The target is a nucleotidyltransferase domain-containing protein from Bacillota, with this sequence: MRIVQLKGLAIVVHAEGRLNREMLLDQVKDIVVQAAQDYPVSVYLFGSWARNEEKRSSDIDIAIDSEEEGISPSLLNTLRDAVEESLIPYRVDIVDLVKADPAIRQKVQKEGILWRDYKSV

The starting design is a 64-residue minibinder: SNLIKEAFKTYRQNLHELVKKESGTYPFYFETDDGQRFELQVGIEVDEPEDLINLKYLTITRLN

In silico complex, binder last:
């Protein structure tokens, strides 16, 4: 990403290169996993993007699993700030798996793609 | 800068509209705490094979 300031008129931010589906999801993964790296949580992609059924208007659905206590306010703020400072042209919907409805937990169990396993060796 | 952060916030707040658009440049507006007003022009390209939106540029222009 390159910033060009025009003399007293405008600031221009240029995006670098084109993103295909794989590169886009890799960017989202890097942002979310890096933001969560100091927290004891697992991270999953789920929903239409995990099923390869996304439409252009589909949110990118991310589940955070902290096991028993739910996502801390600190982690939630860190994740939201990281996404907000990105230029990803999709909404990223962050779901607290501990507090989610059973239907959402079942969906993640059935179709979730593991992006980070906190307890993996 | 703070100005770029406010522009990114405006961009993200309007993503639900942008995902419905064809390739082109679309205007949005925001105001900083000191009362300065800005136009944010968002340039997007829709990748036809994958039906993906790529951000091309953001242009921030002061109005007052």
């Amino acid at each position: 990403m390159r910033i060009v300031q025009l003399k007293g008129l405008a600031i221009v931010v240029h995006a670098e290169g084109r993103l295909n589906r794989e590169m886009l999801l890799d960017q989202v993964k890097d942002i979310v996993v890096q933001a969560a790296q100091d927290y004891p949580v697992s991270v999953y992609l789920f929903g239409s993007w995990a099923r390869n059924e996304e439409k252009r208007s589909s949110d990118i659905d991310i589940a955070i699993d902290s096991e028993e206590e739910g996502i801390s306010p600190s982690l939630l703020n860190t994740l939201r700030d990281a996404v907000e400072e990105s230029l990803i042209p999709y909404r990223v919907d962050i779901v607290d798996l501990v507090k989610a409805d059973p239907a959402i937990r079942q969906k993640v169990q059935k179709e979730g793609i593991l992006w980070r396993d906190y307890k993996s060796v | 800068s703070n100005l770029i952060k406010e522009a990114f916030k405006t961009y993200r707040q309007n993503l639900h509209e942008l995902v419905k658009k064809e390739s082109g440049t679309y205007p949005f507006y925001f105001e900083t705490d000191d009362g300065q007003r800005f136009e944010l022009q968002v340039g997007i390209e829709v990748d036809e094979p994958e039906d993906l939106i790529n951000l091309k540029y953001l242009t921030i222009t002061r109005l007052n």

In the starting complex, the binder's first helix lies against the target's Val83 to Arg91, the end of a helix and the loop after it. The binder's third strand pairs with a target strand at Ile11, Val13 and Ala15. Other binder residues reach the target's Arg18 to Arg21, Trp49 and the loop carrying Arg56.

All structures here are predicted, and every change in binding is a computational model's assessment of them rather than a measurement. Each variant is compared with the reference, the best design up to that point.

What happens with Phe8→Ile, in the binder's first helix?

The variant is a far better predicted binder and becomes the reference. Phe8 rests against the target's Met1, Glu85 and Leu87, while isoleucine keeps only Glu85 and Leu87. No new contact accounts for the gain, but a compact hydrophobic side chain may fit here more easily than a ring.

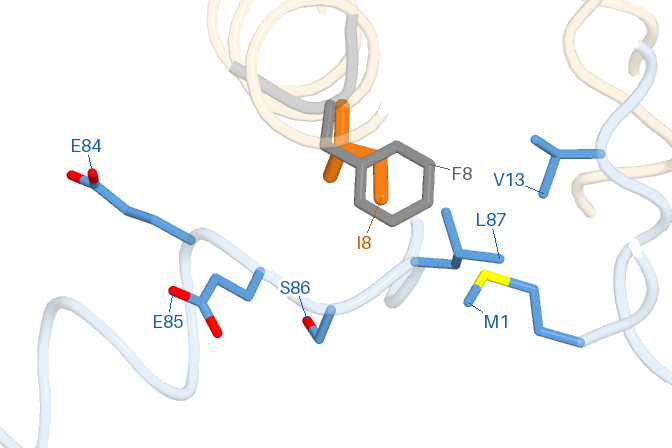
Phe8→Ile near the target's Met1, Glu85 and Leu87, with the old side chain gray, the new one orange and target residues blue. In every panel, a dashed line is a polar contact in that particular model; the text follows the consensus of the predictions, so the two can differ.

How does Leu58→Thr fare in the third strand?

It is strongly disfavored by the calculation. Leu58 pairs its backbone with the target's Val13, and with threonine the binder can no longer be placed reliably. Threonine could make the same backbone bond, so the larger nonpolar side chain probably helps hold the strand in position.

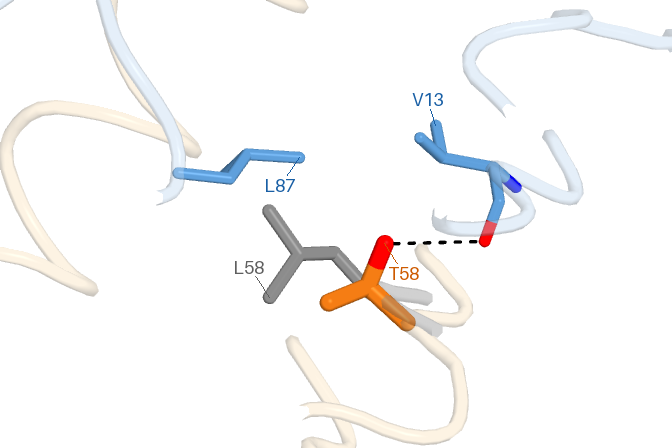
Leu58→Thr beside the target's Val13 and Leu87.

What does the polar mutation Ile8→Asn do?

The modelled interaction gets much weaker. Isoleucine sits against the target's Glu85 and Leu87, whereas asparagine only grazes them and Glu84. An amide is presumably a poor partner for the nonpolar surface around Leu87.

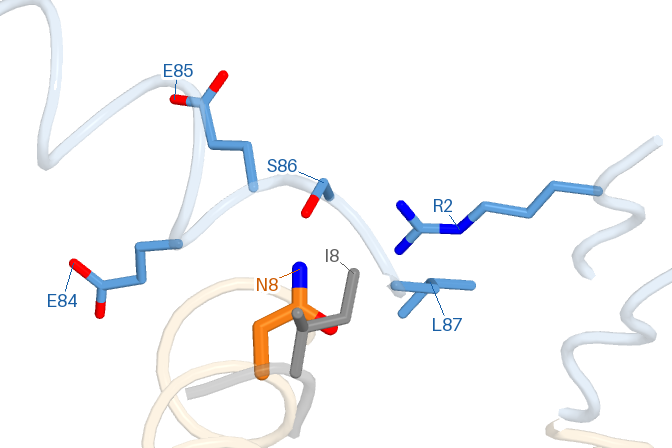
Ile8→Asn with the target's Glu84, Glu85 and Leu87.

Does Tyr57→Ser, in the third strand, change the prediction?

Predicted binding is about the same, and the reference keeps tyrosine. The ring only skims the target's Val12 to Ala15, and serine just brushes Val13, so there seems to be little interaction to lose.

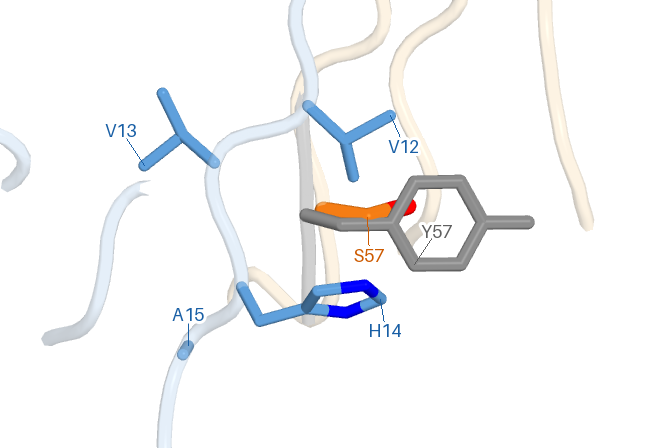
Tyr57→Ser alongside the target's Val12, Val13, His14 and Ala15.

What about Leu15→Gln, farther along the first helix?

This variant is a far poorer predicted binder. Leu15 lies against the target's Pro89 and Tyr90, and with glutamine no dependable binding arrangement emerges. A neutral amide apparently gives up that hydrophobic contact without supplying enough in return.

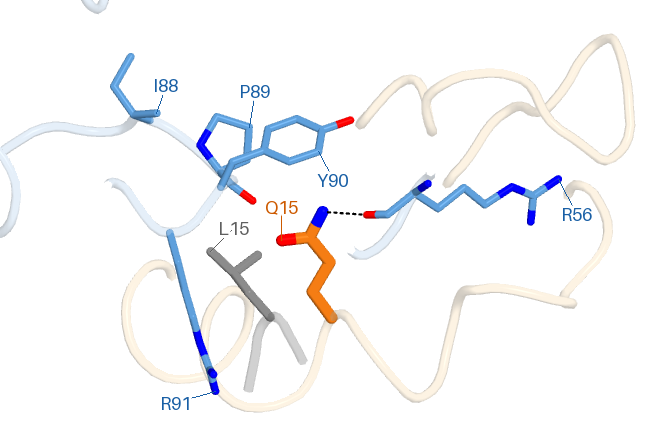
Leu15→Gln near the target's Ile88, Pro89, Tyr90 and Arg91.

How does the helix respond to Ile8→Ala?

The mutation is expected to reduce affinity. Alanine still meets the target's Glu85 but loses Leu87. New contacts elsewhere, including binder Lys5 with target Glu85 and binder Leu58 with target Leu87, do not compensate. Together, the variants at position 8 suggest a preference for a medium-sized hydrophobic side chain.

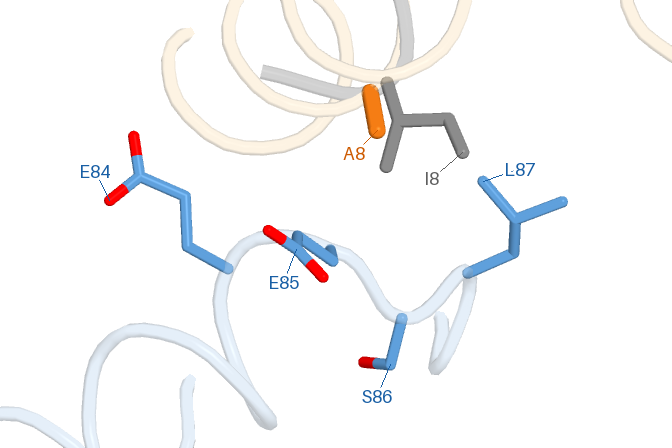
Ile8→Ala beside the target's Glu85 and Leu87.

What follows from reversing a charge in that helix with Arg12→Glu?

The reversal is computed to be highly unfavorable. Arg12 hydrogen-bonds to the target's backbone at Val83, Ile88 and Tyr90 and leans on Val83 and Glu84. With glutamate, the binder's placement becomes uncertain. Backbone carbonyls at the end of a helix suit a positive hydrogen-bond donor and would likely repel a carboxylate.

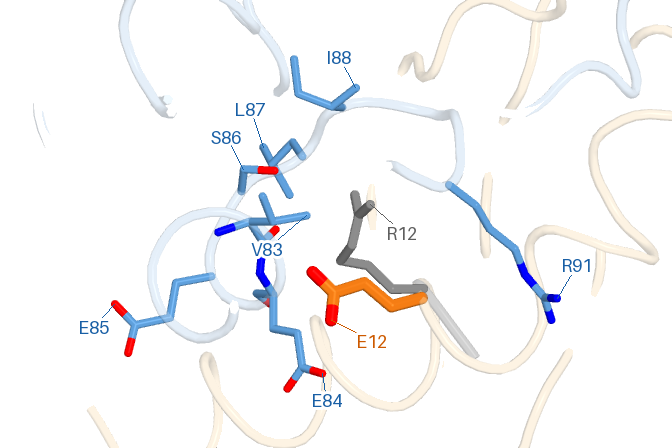
Arg12→Glu, with the variant laid onto the reference's pose, near the target's Val83, Glu84 and Ile88.

What is the effect of Asn54→Gln in the third strand?

The modelled interaction gets stronger, and this variant becomes the reference. Asparagine hydrogen-bonds to the backbone of the target's Leu19. Glutamine keeps that bond and also settles against Leu19, probably because its extra methylene gives the same amide more reach.

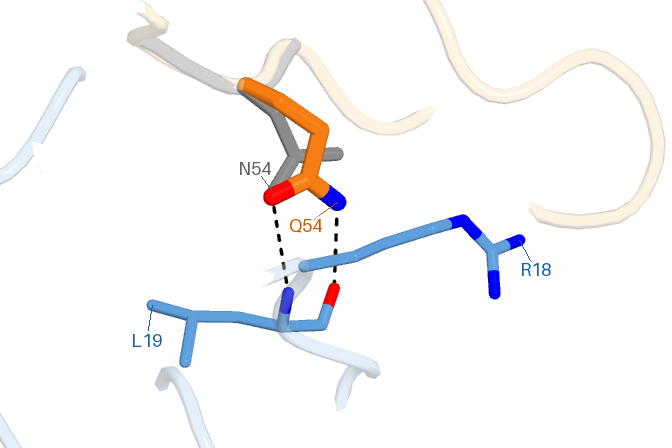
Asn54→Gln with the target's Arg18 and Leu19.

How does Glu50→Asn, in the loop before that strand, compare?

The calculation has no clear preference, so glutamate stays. Glu50 touches the target's Asn20 and bonds to the backbone of Arg21, while asparagine makes no lasting contact. The binder's Asp51 gains contacts with the target's Lys55 and Arg56, which may offset this and other losses.

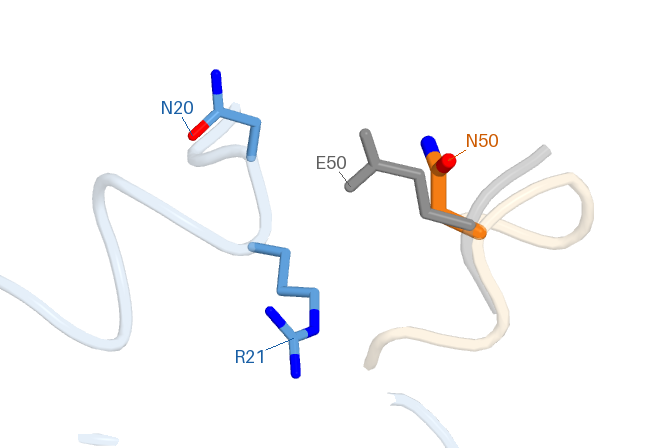
Glu50→Asn near the target's Asn20 and Arg21.

What if the third strand carries Lys56→Trp?

The result is a poorer predicted binder. Both residues pair their backbone with the target's Ala15, so the contacts do not explain the difference. A bulky ring may be harder to accommodate here than a flexible lysine.

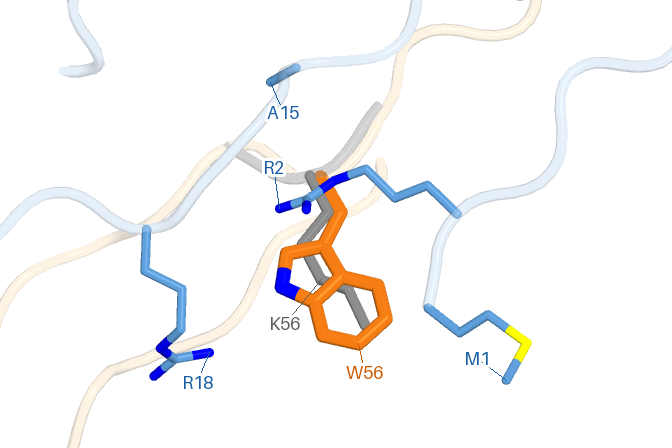
Lys56→Trp among the target's Met1, Arg2, Ala15 and Arg18.

And Thr10→Asn, in the first helix?

Expected affinity is essentially unchanged, and the mutation is not kept. Neither side chain engages the target consistently. The binder's Leu15 picks up a contact with the target's Arg91, without evident benefit.

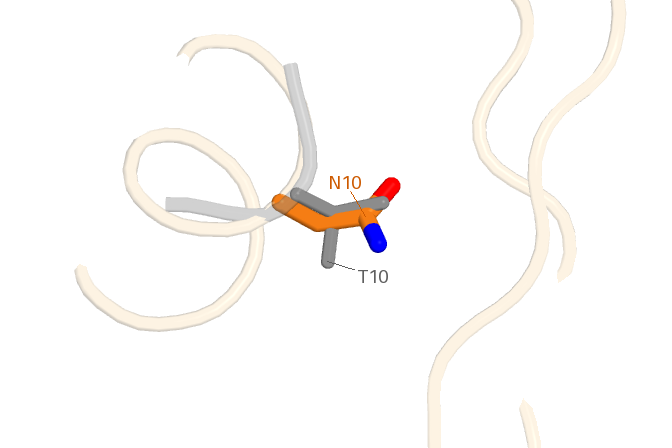
Thr10→Asn, with no target residue close enough to be drawn.

What happens when Leu15→Lys puts a charge in the same helix?

The mutation is favored by the calculation and joins Ile8 and Gln54 in the reference. Where leucine lies against the target's Pro89 and Tyr90, lysine hydrogen-bonds to the backbone of Val83, Glu84, Ser86 and Ile88 and rests along Glu84, Ile88 and Pro89. Its positive tip plausibly caps the end of the target helix while its carbon chain preserves some packing, a combination glutamine cannot offer.

The binder also shifts on the target. Its Arg12 gives up the bond to target Val83 and lies against Glu85, its His16 bonds to target Glu84, and its Ile8 leaves target Glu85 and Leu87 for Val12. The gain may owe something to this whole rearrangement.

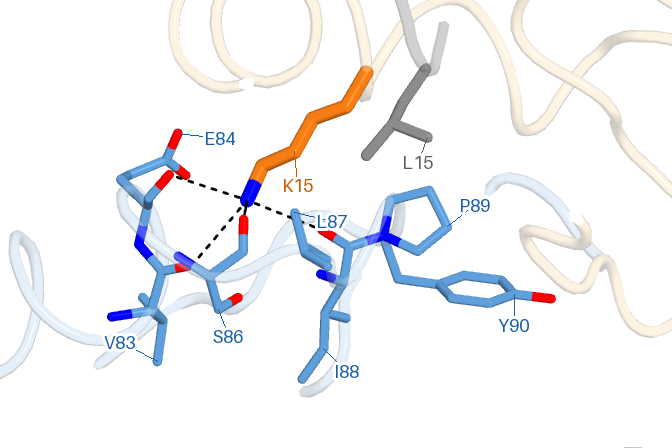
Leu15→Lys beside the target's Val83 to Tyr90.

What does Val46→Trp do in the second strand?

The modelled interaction is about as strong as before, and valine remains. Either side chain lies against the target's Arg56. Elsewhere, gains such as binder Leu3 with target Ile11 come with losses such as binder Ile53 with target Arg56, and they appear to cancel.

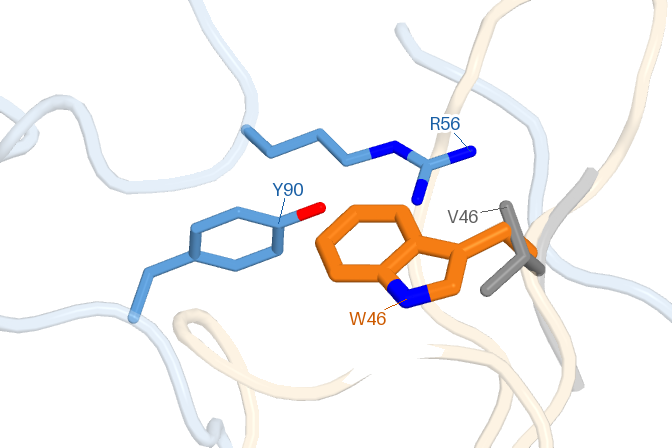
Val46→Trp with the target's Arg56 and Tyr90.

How does the third strand take Leu58→Glu?

This mutation is expected to reduce affinity sharply. In the current reference, Leu58 meets the target's Val12 and Val13 through both backbone bonds and packing. Glutamate loses these and merely brushes target Ile11. As with threonine, a polar side chain seems unable to support this nonpolar stretch of strand pairing.

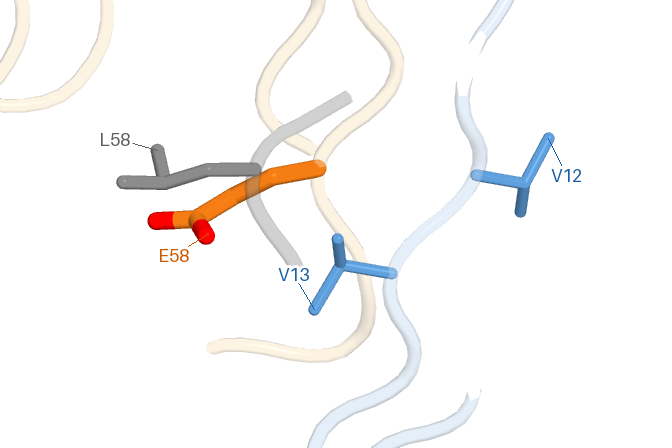
Leu58→Glu beside the target's Val12 and Val13.

What comes of removing a loop charge with Glu50→Gln?

It is computed to be roughly neutral and is not carried forward. Glutamine retains the contact with the target's Asn20 and the bond to the backbone of Arg21, which suggests that the negative charge contributes little.

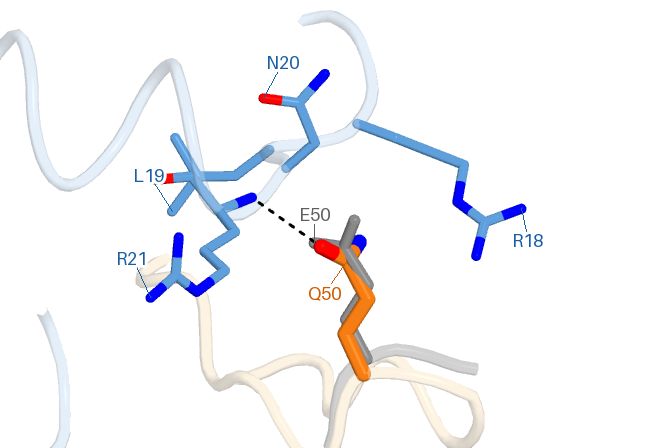
Glu50→Gln near the target's Arg18, Leu19, Asn20 and Arg21.

What if Gln54→Asn restores the starting residue?

The variant is a much poorer predicted binder. Gln54 now bonds to the target's backbone at both Gly17 and Leu19, while asparagine holds Leu19 but misses Gly17. Other contacts also disappear, including binder Lys15 against target Glu84. Reach again appears to matter, perhaps more so in the shifted arrangement.

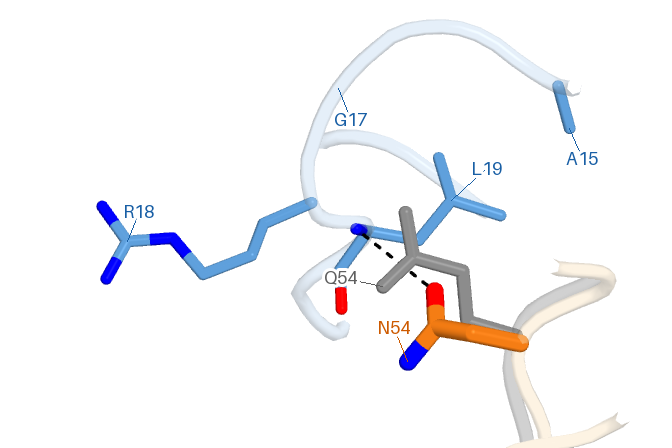
Gln54→Asn with the target's Gly17, Arg18 and Leu19.

How does Pro49→Asp fare in the binder's loop?

Predicted binding stays about level, so proline is retained. Proline hardly reaches the target's Arg18, whereas aspartate forms a salt bridge with it. However, binder Glu50 stops packing against target Arg21, and binder Lys56 loses a bond to target Ala15. Those losses, or competition from water, may cancel the new charge pair.

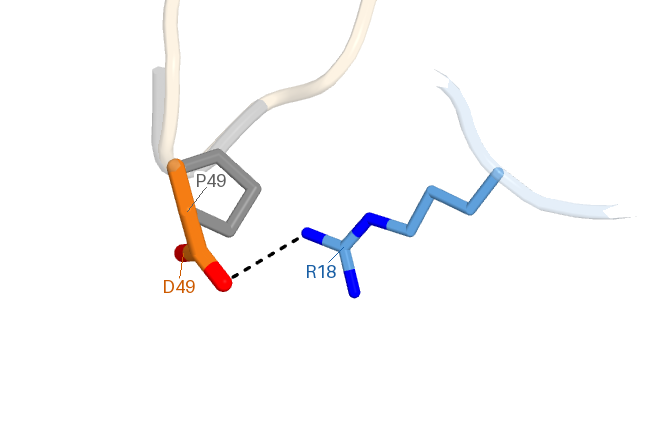
Pro49→Asp beside the target's Arg18.

What about Glu50→His, next door?

Histidine is disfavored by the calculation. It keeps no regular contact with the target, giving up those with Asn20 and Arg21. That alone is an incomplete explanation, since asparagine loses them without penalty in an earlier reference. The ring's shape or the accompanying loss of packing between binder Lys15 and target Glu84 may contribute.

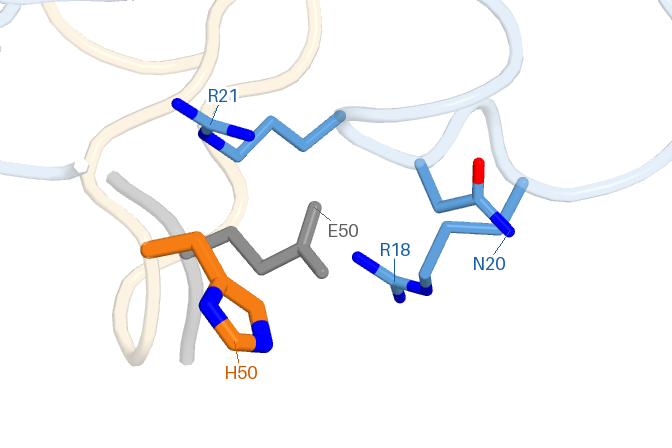
Glu50→His near the target's Arg18, Asn20 and Arg21.

What does Ile60→Tyr do, farther along the third strand?

The modelled interaction becomes far weaker. Ile60 pairs its backbone with the target's Ala10 and nestles against Ala10 and Val12. With tyrosine the prediction gives no trustworthy complex, possibly because the long, polar-tipped ring does not fit where a compact branched side chain does.

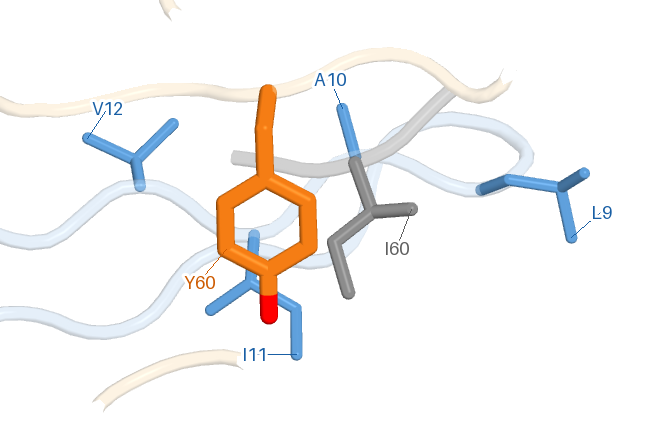
Ile60→Tyr alongside the target's Leu9, Ala10, Ile11 and Val12.

Which design comes out best overall?

The design combining Phe8→Ile, Asn54→Gln and Leu15→Lys is a far better predicted binder than the start, and its interface is modelled with confidence. Its sequence is: SNLIKEAIKTYRQNKHELVKKESGTYPFYFETDDGQRFELQVGIEVDEPEDLIQLKYLTITRLN

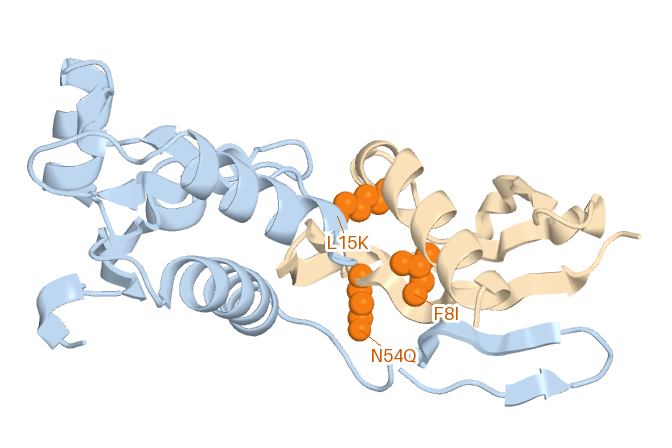
The whole final complex, with the target pale blue, the binder pale orange and the side chains from Phe8→Ile, Leu15→Lys and Asn54→Gln as orange spheres.

What does this target want from a binder?

On the binder's helix, the predictions favor positive hydrogen-bond donors facing the target's backbone from Val83 to Ile88. At position 15, lysine does better than leucine, and glutamine does far worse. Arginine is strongly preferred to glutamate at 12, and isoleucine to phenylalanine, alanine or asparagine at 8, although those comparisons precede the shift that comes with Lys15.

On the binder's third strand, they favor aliphatic side chains, Leu58 and Ile60, accompanying the backbone pairing with the target's Ala10 to Val13. They also favor glutamine at 54, long enough to reach the target's backbone at Gly17 as well as Leu19. The binder's Leu52 and Ile53 cover hydrophobic target residues including Trp49 and Tyr90, but no variant tests them.

The calculations argue against threonine or glutamate at binder position 58, tyrosine at 60, tryptophan at 56 and histidine at 50. The mutations tried at 10, 46, 49 and 57, and the amides at 50, leave predicted binding about where it is, even when one adds a salt bridge.